The starting design is an antibody Fv set against a largely helical surface of a Planctomycetota death-on-curing family toxin, from a type II toxin-antitoxin system. All structures and effects described here are computational predictions, judged at the binding interface, and none is measured.

Target sequence: MMRYLTYEELLALHLVLMRDKMQETYYGVLNEGLLQSALARPRQAAHDEAADGLKQAAYLFHGLLMNHGFAQGNKRTAYLALEWFLENNSLGTVAASDEDMIAMCFTAENEKWTVEQIEQWLRGQIRQIKR

Starting design: VH: EVQLVESGGGLVQPGGSLRLSCAASGFFFRNSDWHWVRQAPGKGLEWVASIKRRGTSTSYADSVKGRFTISADTSKNTAYLQMNSLRAEDTAVYYCARGFVIKLQYWGQGTLVTVSS VL: DIQMTQSPSSLSASVGDRVTITCRASQSIGILLAWYQQKPGKAPKLLIYSASILDSGVPSRFSGSRSGTDFTLTISSLQPEDFATYYCQQIYSVIETFGQGTKVEIK

The predicted pose of the binder on its target:
Amino acid sequence: MMRYLTYEELLALHLVLMRDKMQETYYGVLNEGLLQSALARPRQAAHDEAADGLKQAAYLFHGLLMNHGFAQGNKRTAYLALEWFLENNSLGTVAASDEDMIAMCFTAENEKWTVEQIEQWLRGQIRQIKR
Amino acid sequence: EVQLVESGGGLVQPGGSLRLSCAASGFFFRNSDWHWVRQAPGKGLEWVASIKRRGTSTSYADSVKGRFTISADTSKNTAYLQMNSLRAEDTAVYYCARGFVIKLQYWGQGTLVTVSS
Amino acid sequence: DIQMTQSPSSLSASVGDRVTITCRASQSIGILLAWYQQKPGKAPKLLIYSASILDSGVPSRFSGSRSGTDFTLTISSLQPEDFATYYCQQIYSVIETFGQGTKVEIK
Repeated sequence: MMRYLTYEELLALHLVLMRDKMQETYYGVLNEGLLQSALARPRQAAHDEAADGLKQAAYLFHGLLMNHGFAQGNKRTAYLALEWFLENNSLGTVAASDEDMIAMCFTAENEKWTVEQIEQWLRGQIRQIKR
Repeated sequence: EVQLVESGGGLVQPGGSLRLSCAASGFFFRNSDWHWVRQAPGKGLEWVASIKRRGTSTSYADSVKGRFTISADTSKNTAYLQMNSLRAEDTAVYYCARGFVIKLQYWGQGTLVTVSS
Repeated sequence: DIQMTQSPSSLSASVGDRVTITCRASQSIGILLAWYQQKPGKAPKLLIYSASILDSGVPSRFSGSRSGTDFTLTISSLQPEDFATYYCQQIYSVIETFGQGTKVEIK
């Protein structure tokens, strides 16, 4: 049974991240509809294409990264949400360093990566909790 | 299996110092923070200090600020609480806790610190 | 600091009773509230996070809700193992705070 991130949980993750990292006065939601759309995609992919957990994680990450529903912190929030999804669904952990993750986020955004490209990257980075 | 084991508690005189350790075993996500929470005998829970992953941010309760220092060694998966200028009111069981960002899911069993003449 | 006012401070109830514990924040904290159970001599155990989400393995008789700055923990049918002290915690501020606790005793 998959655990999906709710809108209120996403806002909570975003707030904690911005509280801990922000030196600027402005942050928050620019477009709730874009955030809700991104949050819906994993379950839709499970239903429509039988997407496995890592593909669903890629949909979540892609949507949050590309939709820009927040004023600031979209990259870091997308990554935090990805880690939330992986942890709460026992899908493993991402091996990449925080620096590599941020660099990947810039590359994916600038080169307009598809969900499939994010999925491919994710599968190459995933490490299982037990060996 | 995720486990937290505190150590370093004991009896100390007022004005003394102790260093508590919290050794974590098992797997933790990078955004898991470290927290120290204490409980005086017969009293409720009191948050003491937090350190965000990678040591980028620390915070302290007013009651301990300037006397206590939280730190973490990610290579050893261990956090520390350096307690200086101890007072009788610091007597408590000290718990280490961790969790993913918005929750304290994992707790140790605590270590007793007694500050008494 | 954000004060978390818990009520009642203690209560007595029978097995099977519905138990309600409240926690009021001194300012808005959104959903950034957790509930913990603590039994004598043991570490606290997370029950609920994000105001209403049950932690893994927590029985469904536990539930949490929010109305503004008022948060409620409900046990729908009290069981013998639910004797404990319950705490709320806010993590909205970098200075985290717990409520004073509610001791639940069985008659």

Numbering runs sequentially along each chain. Binder residues carry the label VH or VL, and unlabelled residues belong to the target.

CDR-H3 sits in the middle, with VH F100, VH V101 and VH I102 against helical residues including L13, V16, L80 and W84. On one side, CDR-H1 reaches E83, E87 and the loop from T93 to D98. On the other, VL lies along the helix from E8 to R19. This design is the current lead as the trials begin.

## Trial 1: VH F29Y

Q: VH F29, in CDR-H1, rests against E87 and T93. What does adding a hydroxyl with VH F29Y do?

A: Predicted affinity holds steady, so the current lead stays. The tyrosine also reaches L86 and G92 and hydrogen-bonds to the backbone of E87 and G92. Those bonds may only repay the cost of taking the hydroxyl out of water.

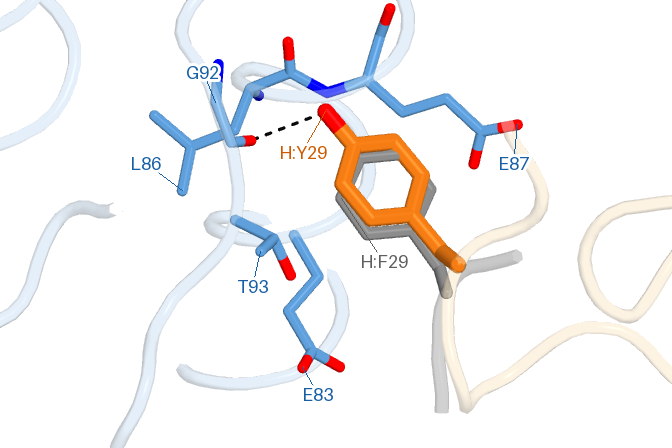
VH F29Y near L86, E87, G92 and T93, with the old side chain gray, the new one orange and target residues blue. These views use one predicted model apiece and draw its polar contacts as dashes; only those that persist from model to model count as bonds in the text.

## Trial 2: VH R54E

Q: VH R54, in CDR-H2, forms a salt bridge with D98. What happens when VH R54E reverses its charge?

A: The calculation is indifferent, and arginine stays. Glutamate finds no lasting partner on the target, which suggests the bridge contributes little, as is common for ion pairs exposed to water.

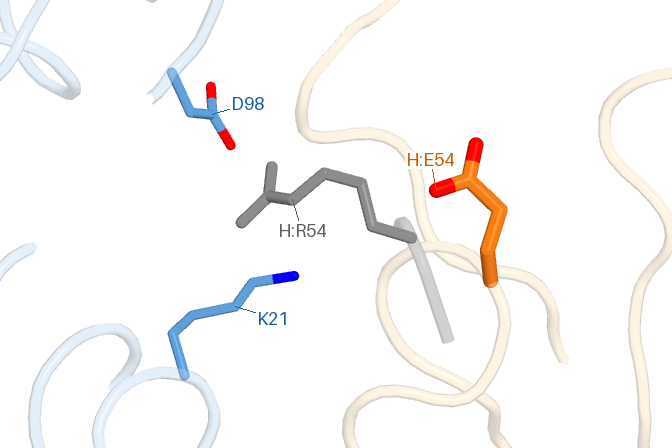
VH R54E with K21 and D98.

## Trial 3: VH R54Y

Q: How does the same D98 partner fare as an aromatic residue, in VH R54Y?

A: Again predicted affinity barely moves, and the replacement is dropped. Tyrosine lies against L17 and L80, while neighboring VH R53 gains a hydrogen bond to Y79 and a salt bridge with E83. The position seems to accept quite different chemistries.

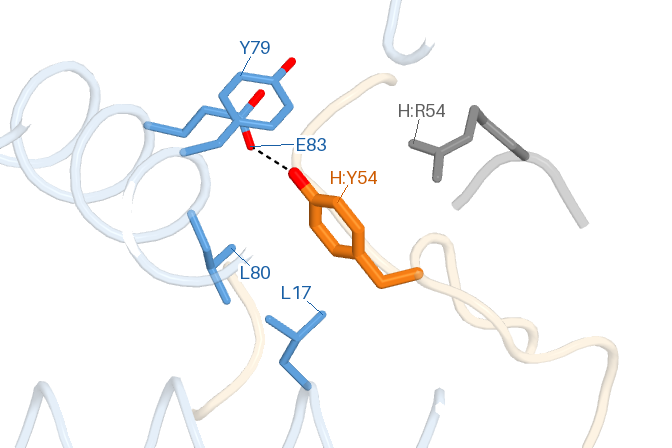
VH R54Y with L17, Y79, L80 and E83, the old binder overlaid on the new pose.

## Trial 4: VH unchanged, VL L32R

Q: VL L32, in CDR-L1, sits against A12 and V16. What does the long, charged side chain of VL L32R do there?

A: Predicted affinity decreases sharply, and leucine stays. The model cannot settle on a reliable binding arrangement, so no new contacts can be described. A charge is probably hard to accommodate against this nonpolar patch.

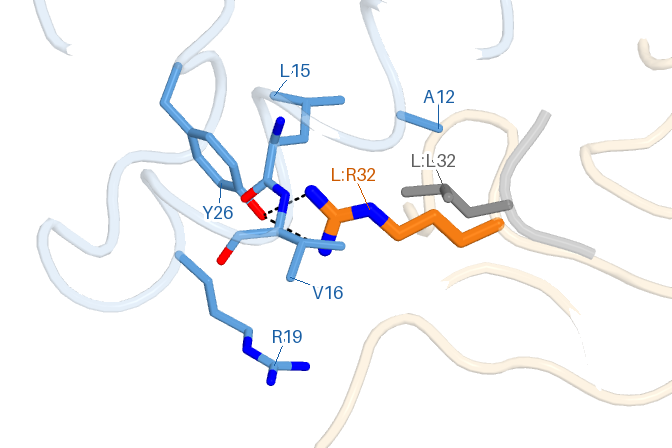
VL L32R with A12, L15, V16 and R19.

## Trial 5: VL V94I

Q: VL V94, in CDR-L3, grazes R19 and D20. Does the extra carbon of VL V94I matter?

A: The calculation sees little difference, and valine remains. Isoleucine only brushes D20, and these charged neighbors presumably offer little nonpolar surface to cover.

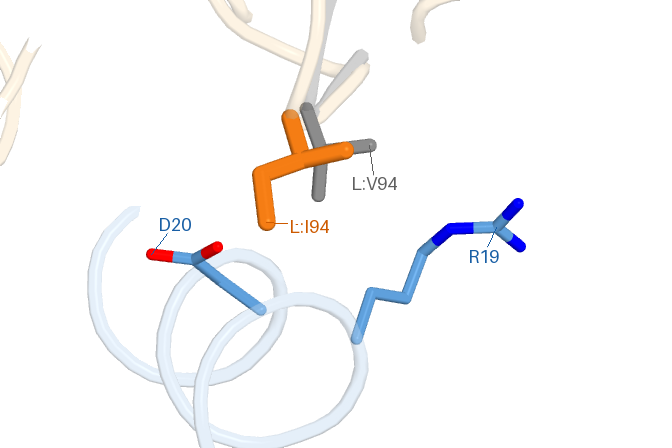
VL V94I with R19 and D20.

## Trial 6: VH K52L

Q: VH K52, in CDR-H2, holds its positive charge near that of R19. What follows when VH K52L removes it?

A: Predicted affinity is essentially unchanged, so lysine is kept. Leucine makes only glancing contact with R19. The repulsion may be mild to begin with, since flexible charged side chains can turn toward water.

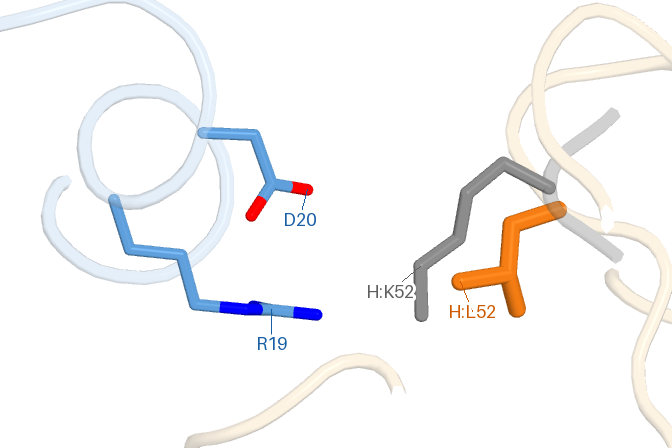
VH K52L with R19 and D20.

## Trial 7: VH K52F

Q: What if that lysine beside R19 gives way to a ring, in VH K52F?

A: This is a poorer predicted binder, and it is set aside. Phenylalanine just skims R19 and D20. Because leucine removes the same charge without penalty, the ring's bulk or rigidity is the likelier cause.

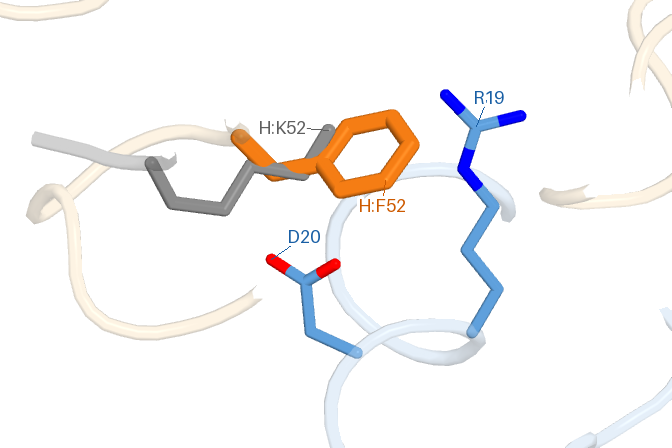
VH K52F with R19 and D20.

## Trial 8: VL G30E

Q: VL G30, in CDR-L1, has no consistent contact with the target. What comes of giving it an acidic side chain with VL G30E?

A: Predicted affinity increases, and this becomes the current lead. Glutamate lies against L15, while VL I31 trades its contact with A12 for L11. No salt bridge appears, so the gain may come from the side chain's carbons covering L15, or from a steadier loop once the flexible glycine is gone.

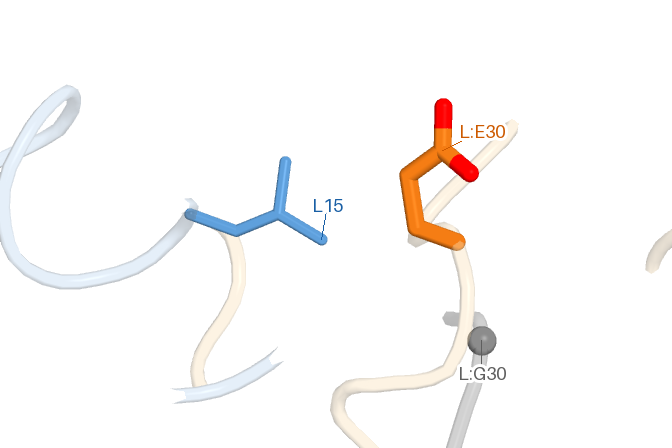
VL G30E with L15.

## Trial 9: VH F100H

Q: VH F100, in CDR-H3, nestles among L13, L80, E83, W84 and E87. How does the smaller, more polar ring of VH F100H compare?

A: The two are level in the calculation, and phenylalanine stays. Histidine keeps W84 and E87 and hydrogen-bonds to the latter, but loses the rest. Meanwhile VH F27 meets I129 and VL I31 regains A12. These gains may offset the lost packing.

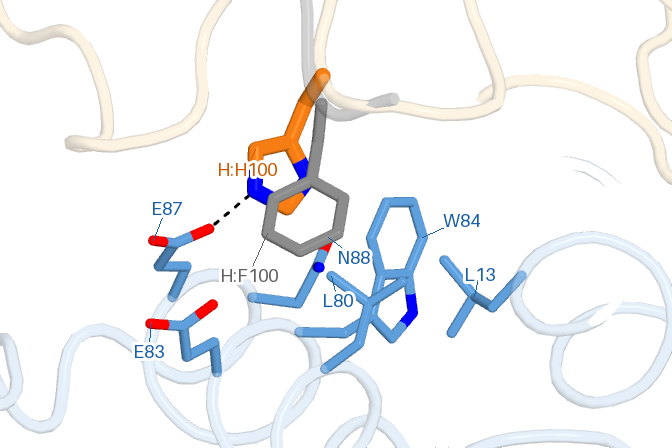
VH F100H with L13, L80, E83, W84 and E87.

## Trial 10: VL I91D

Q: VL I91, in CDR-L3, hydrogen-bonds to R19 through its backbone. What happens when VL I91D puts a negative charge there?

A: The replacement is strongly disfavored by the calculation and is discarded. Aspartate keeps the backbone bond and adds a salt bridge with R19, so the contacts do not explain the result. Perhaps isoleucine supports the loop, or partly burying a carboxylate costs more than the bridge returns.

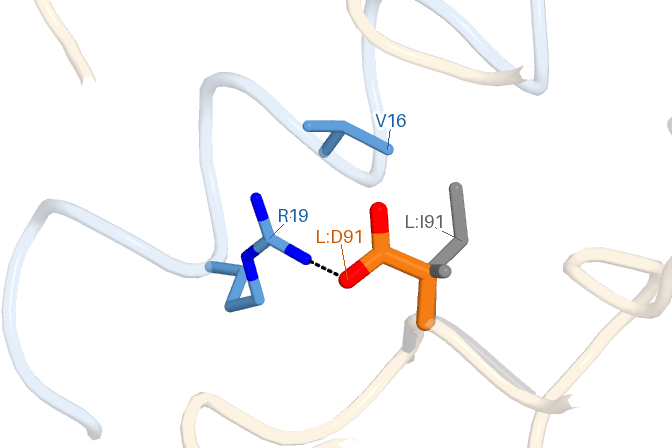
VL I91D with V16 and R19.

## Trial 11: VL I31V

Q: VL I31, in CDR-L1, now leans on E8 and L11. What does shortening it with VL I31V do?

A: It is an equally good predicted binder, and the current lead stands. Valine touches A12 instead, and VH V101 loses L13. Either branched side chain seems to find a place along this helix.

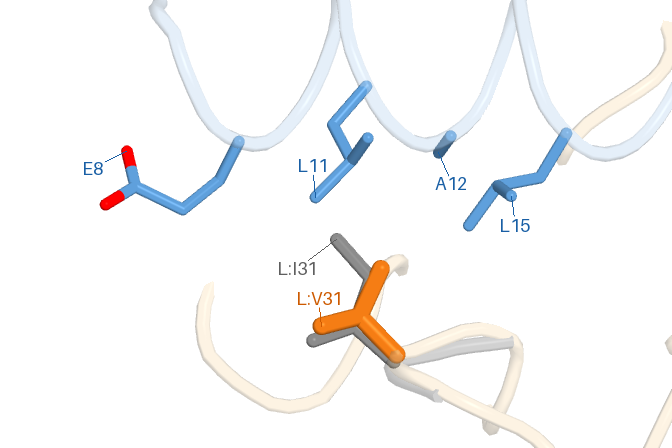
VL I31V with E8, L11, A12 and L15.

## Trial 12: VL Y92T

Q: In the current lead, VL Y92 of CDR-L3 only brushes R19 and Y27. What is the effect of the smaller side chain in VL Y92T?

A: Predicted affinity decreases, so tyrosine is retained. Threonine still grazes R19, but VL I91 loses its backbone bond to that residue and VL V94 loses its contact there too. The ring may act indirectly, holding the loop in position.

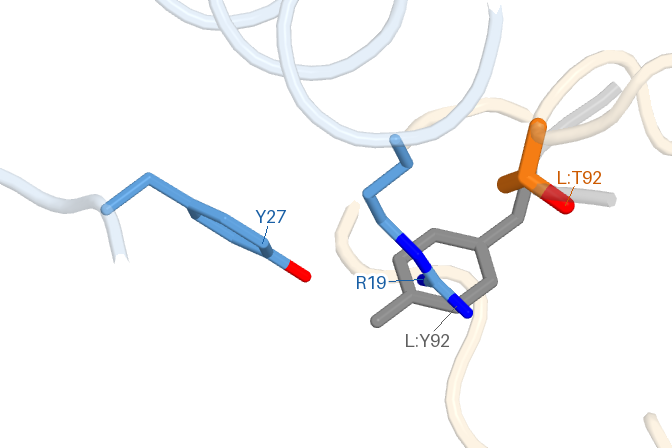
VL Y92T with R19 and Y27.

## Trial 13: VH R30Y

Q: VH R30, in CDR-H1, forms salt bridges with E83 and D98 and hydrogen-bonds to the target backbone at V94 and A96. How does VH R30Y fare?

A: The calculation has no real preference, and arginine stays. Tyrosine gives up that network and rests on T93, while VH N31 packs against E87 and hydrogen-bonds to it. The neighbor's new contacts may compensate.

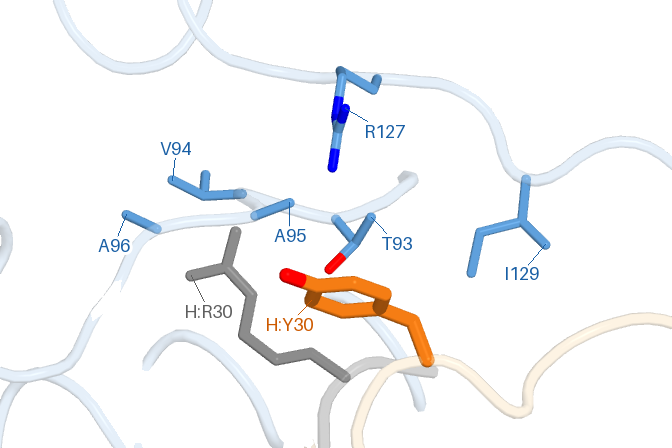
VH R30Y with T93, V94, A95 and A96, the old binder overlaid on the new pose.

## Trial 14: VL L32I

Q: VL L32 now covers A12, L15 and V16. What does moving its branch point with VL L32I do?

A: The result is a poorer predicted binder, and leucine remains. Isoleucine keeps A12 and V16 but loses L15, although VH S32 gains a hydrogen bond to E87. Taken with the arginine trial, this suggests the site needs leucine's shape as well as its nonpolar character.

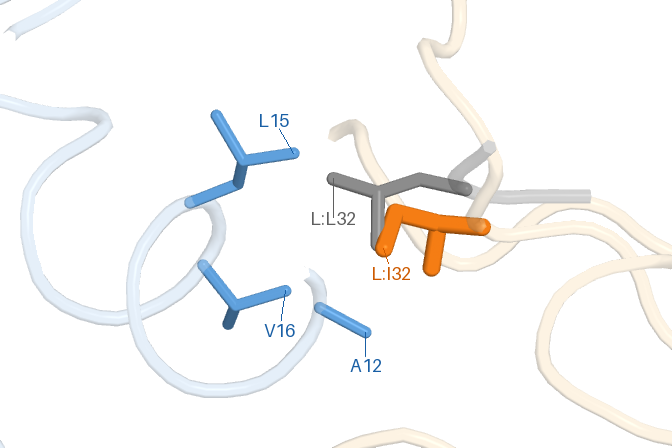
VL L32I with A12, L15 and V16.

## Trial 15: VH F28Q

Q: VH F28, in CDR-H1, lightly touches T93 and I129. What changes with the polar side chain of VH F28Q?

A: Predicted affinity stays about where it is, and the replacement is not carried forward. Glutamine merely skims I129. The position probably lies too far toward the rim for its chemistry to matter much.

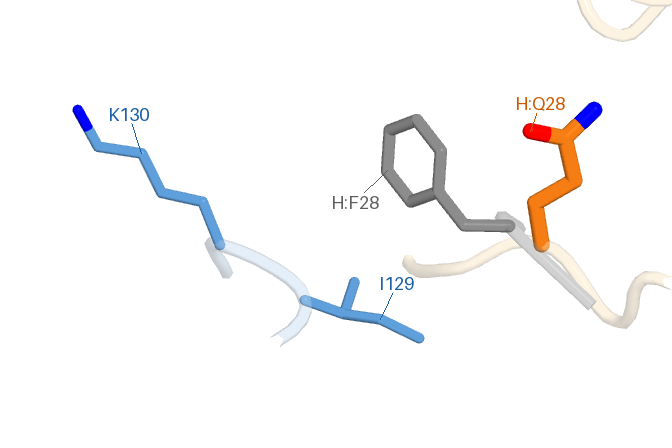
VH F28Q with I129 and K130.

## Trial 16: VL I53V

Q: VL I53, in CDR-L2, presses against E8 and E9. What happens when VL I53V trims it by a carbon?

A: Valine is favored by the calculation and joins the current lead. It touches only E9, while VL I31 regains A12 and VH F27 meets I129. Less nonpolar bulk beside the glutamates may let the Fv settle better. Those same distant contacts appear with VH F100H without a net gain, so the explanation is tentative.

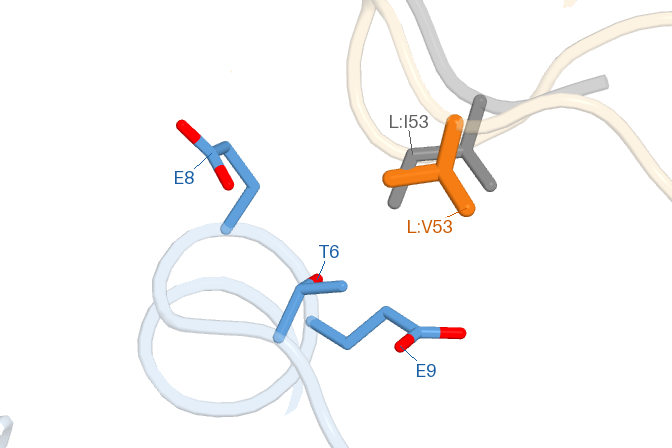
VL I53V with T6, E8 and E9.

## The resulting design

The best design overall carries VL G30E/I53V, with VH unchanged. It is a far better predicted binder than the start, and its interface is modelled with confidence.

Final sequence: VH: EVQLVESGGGLVQPGGSLRLSCAASGFFFRNSDWHWVRQAPGKGLEWVASIKRRGTSTSYADSVKGRFTISADTSKNTAYLQMNSLRAEDTAVYYCARGFVIKLQYWGQGTLVTVSS VL: DIQMTQSPSSLSASVGDRVTITCRASQSIEILLAWYQQKPGKAPKLLIYSASVLDSGVPSRFSGSRSGTDFTLTISSLQPEDFATYYCQQIYSVIETFGQGTKVEIK

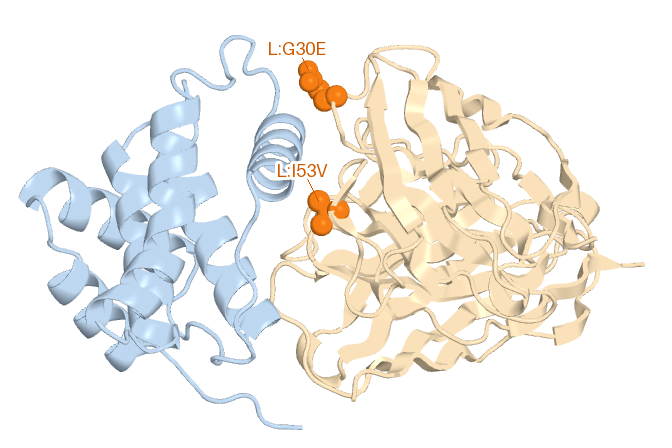
The whole final complex, with the target pale blue, the binder pale orange and the side chains that differ from the start as orange spheres.

## What this target wants

The predictions favor close, mostly nonpolar coverage of L11, A12, L15 and V16. That means leucine at VL 32, a branched nonpolar residue at VL 31, and glutamate over glycine at VL 30. Beside E8 and E9, valine is preferred to isoleucine at VL 53. Near R19, the calculation favors keeping VL I91 and VL Y92, possibly because they position CDR-L3.

In the center, VH 100 accepts phenylalanine or histidine against W84 and E87. Nonpolar VH V101 and VH I102 cover L13 and V16, though neither is varied here. CDR-H1 supplies an aromatic ring at VH 29 and a polar network at VH 30, and tyrosine is tolerated at either. VH 28, VH 54 and VL 94 accept the replacements tried.

The predictions argue most strongly against arginine at VL 32 and aspartate at VL 91, and also against isoleucine at VL 32, threonine at VL 92 and phenylalanine at VH 52. On this surface, an added salt bridge or hydrogen bond is a poor guide to predicted affinity, and side-chain fit appears to count for more.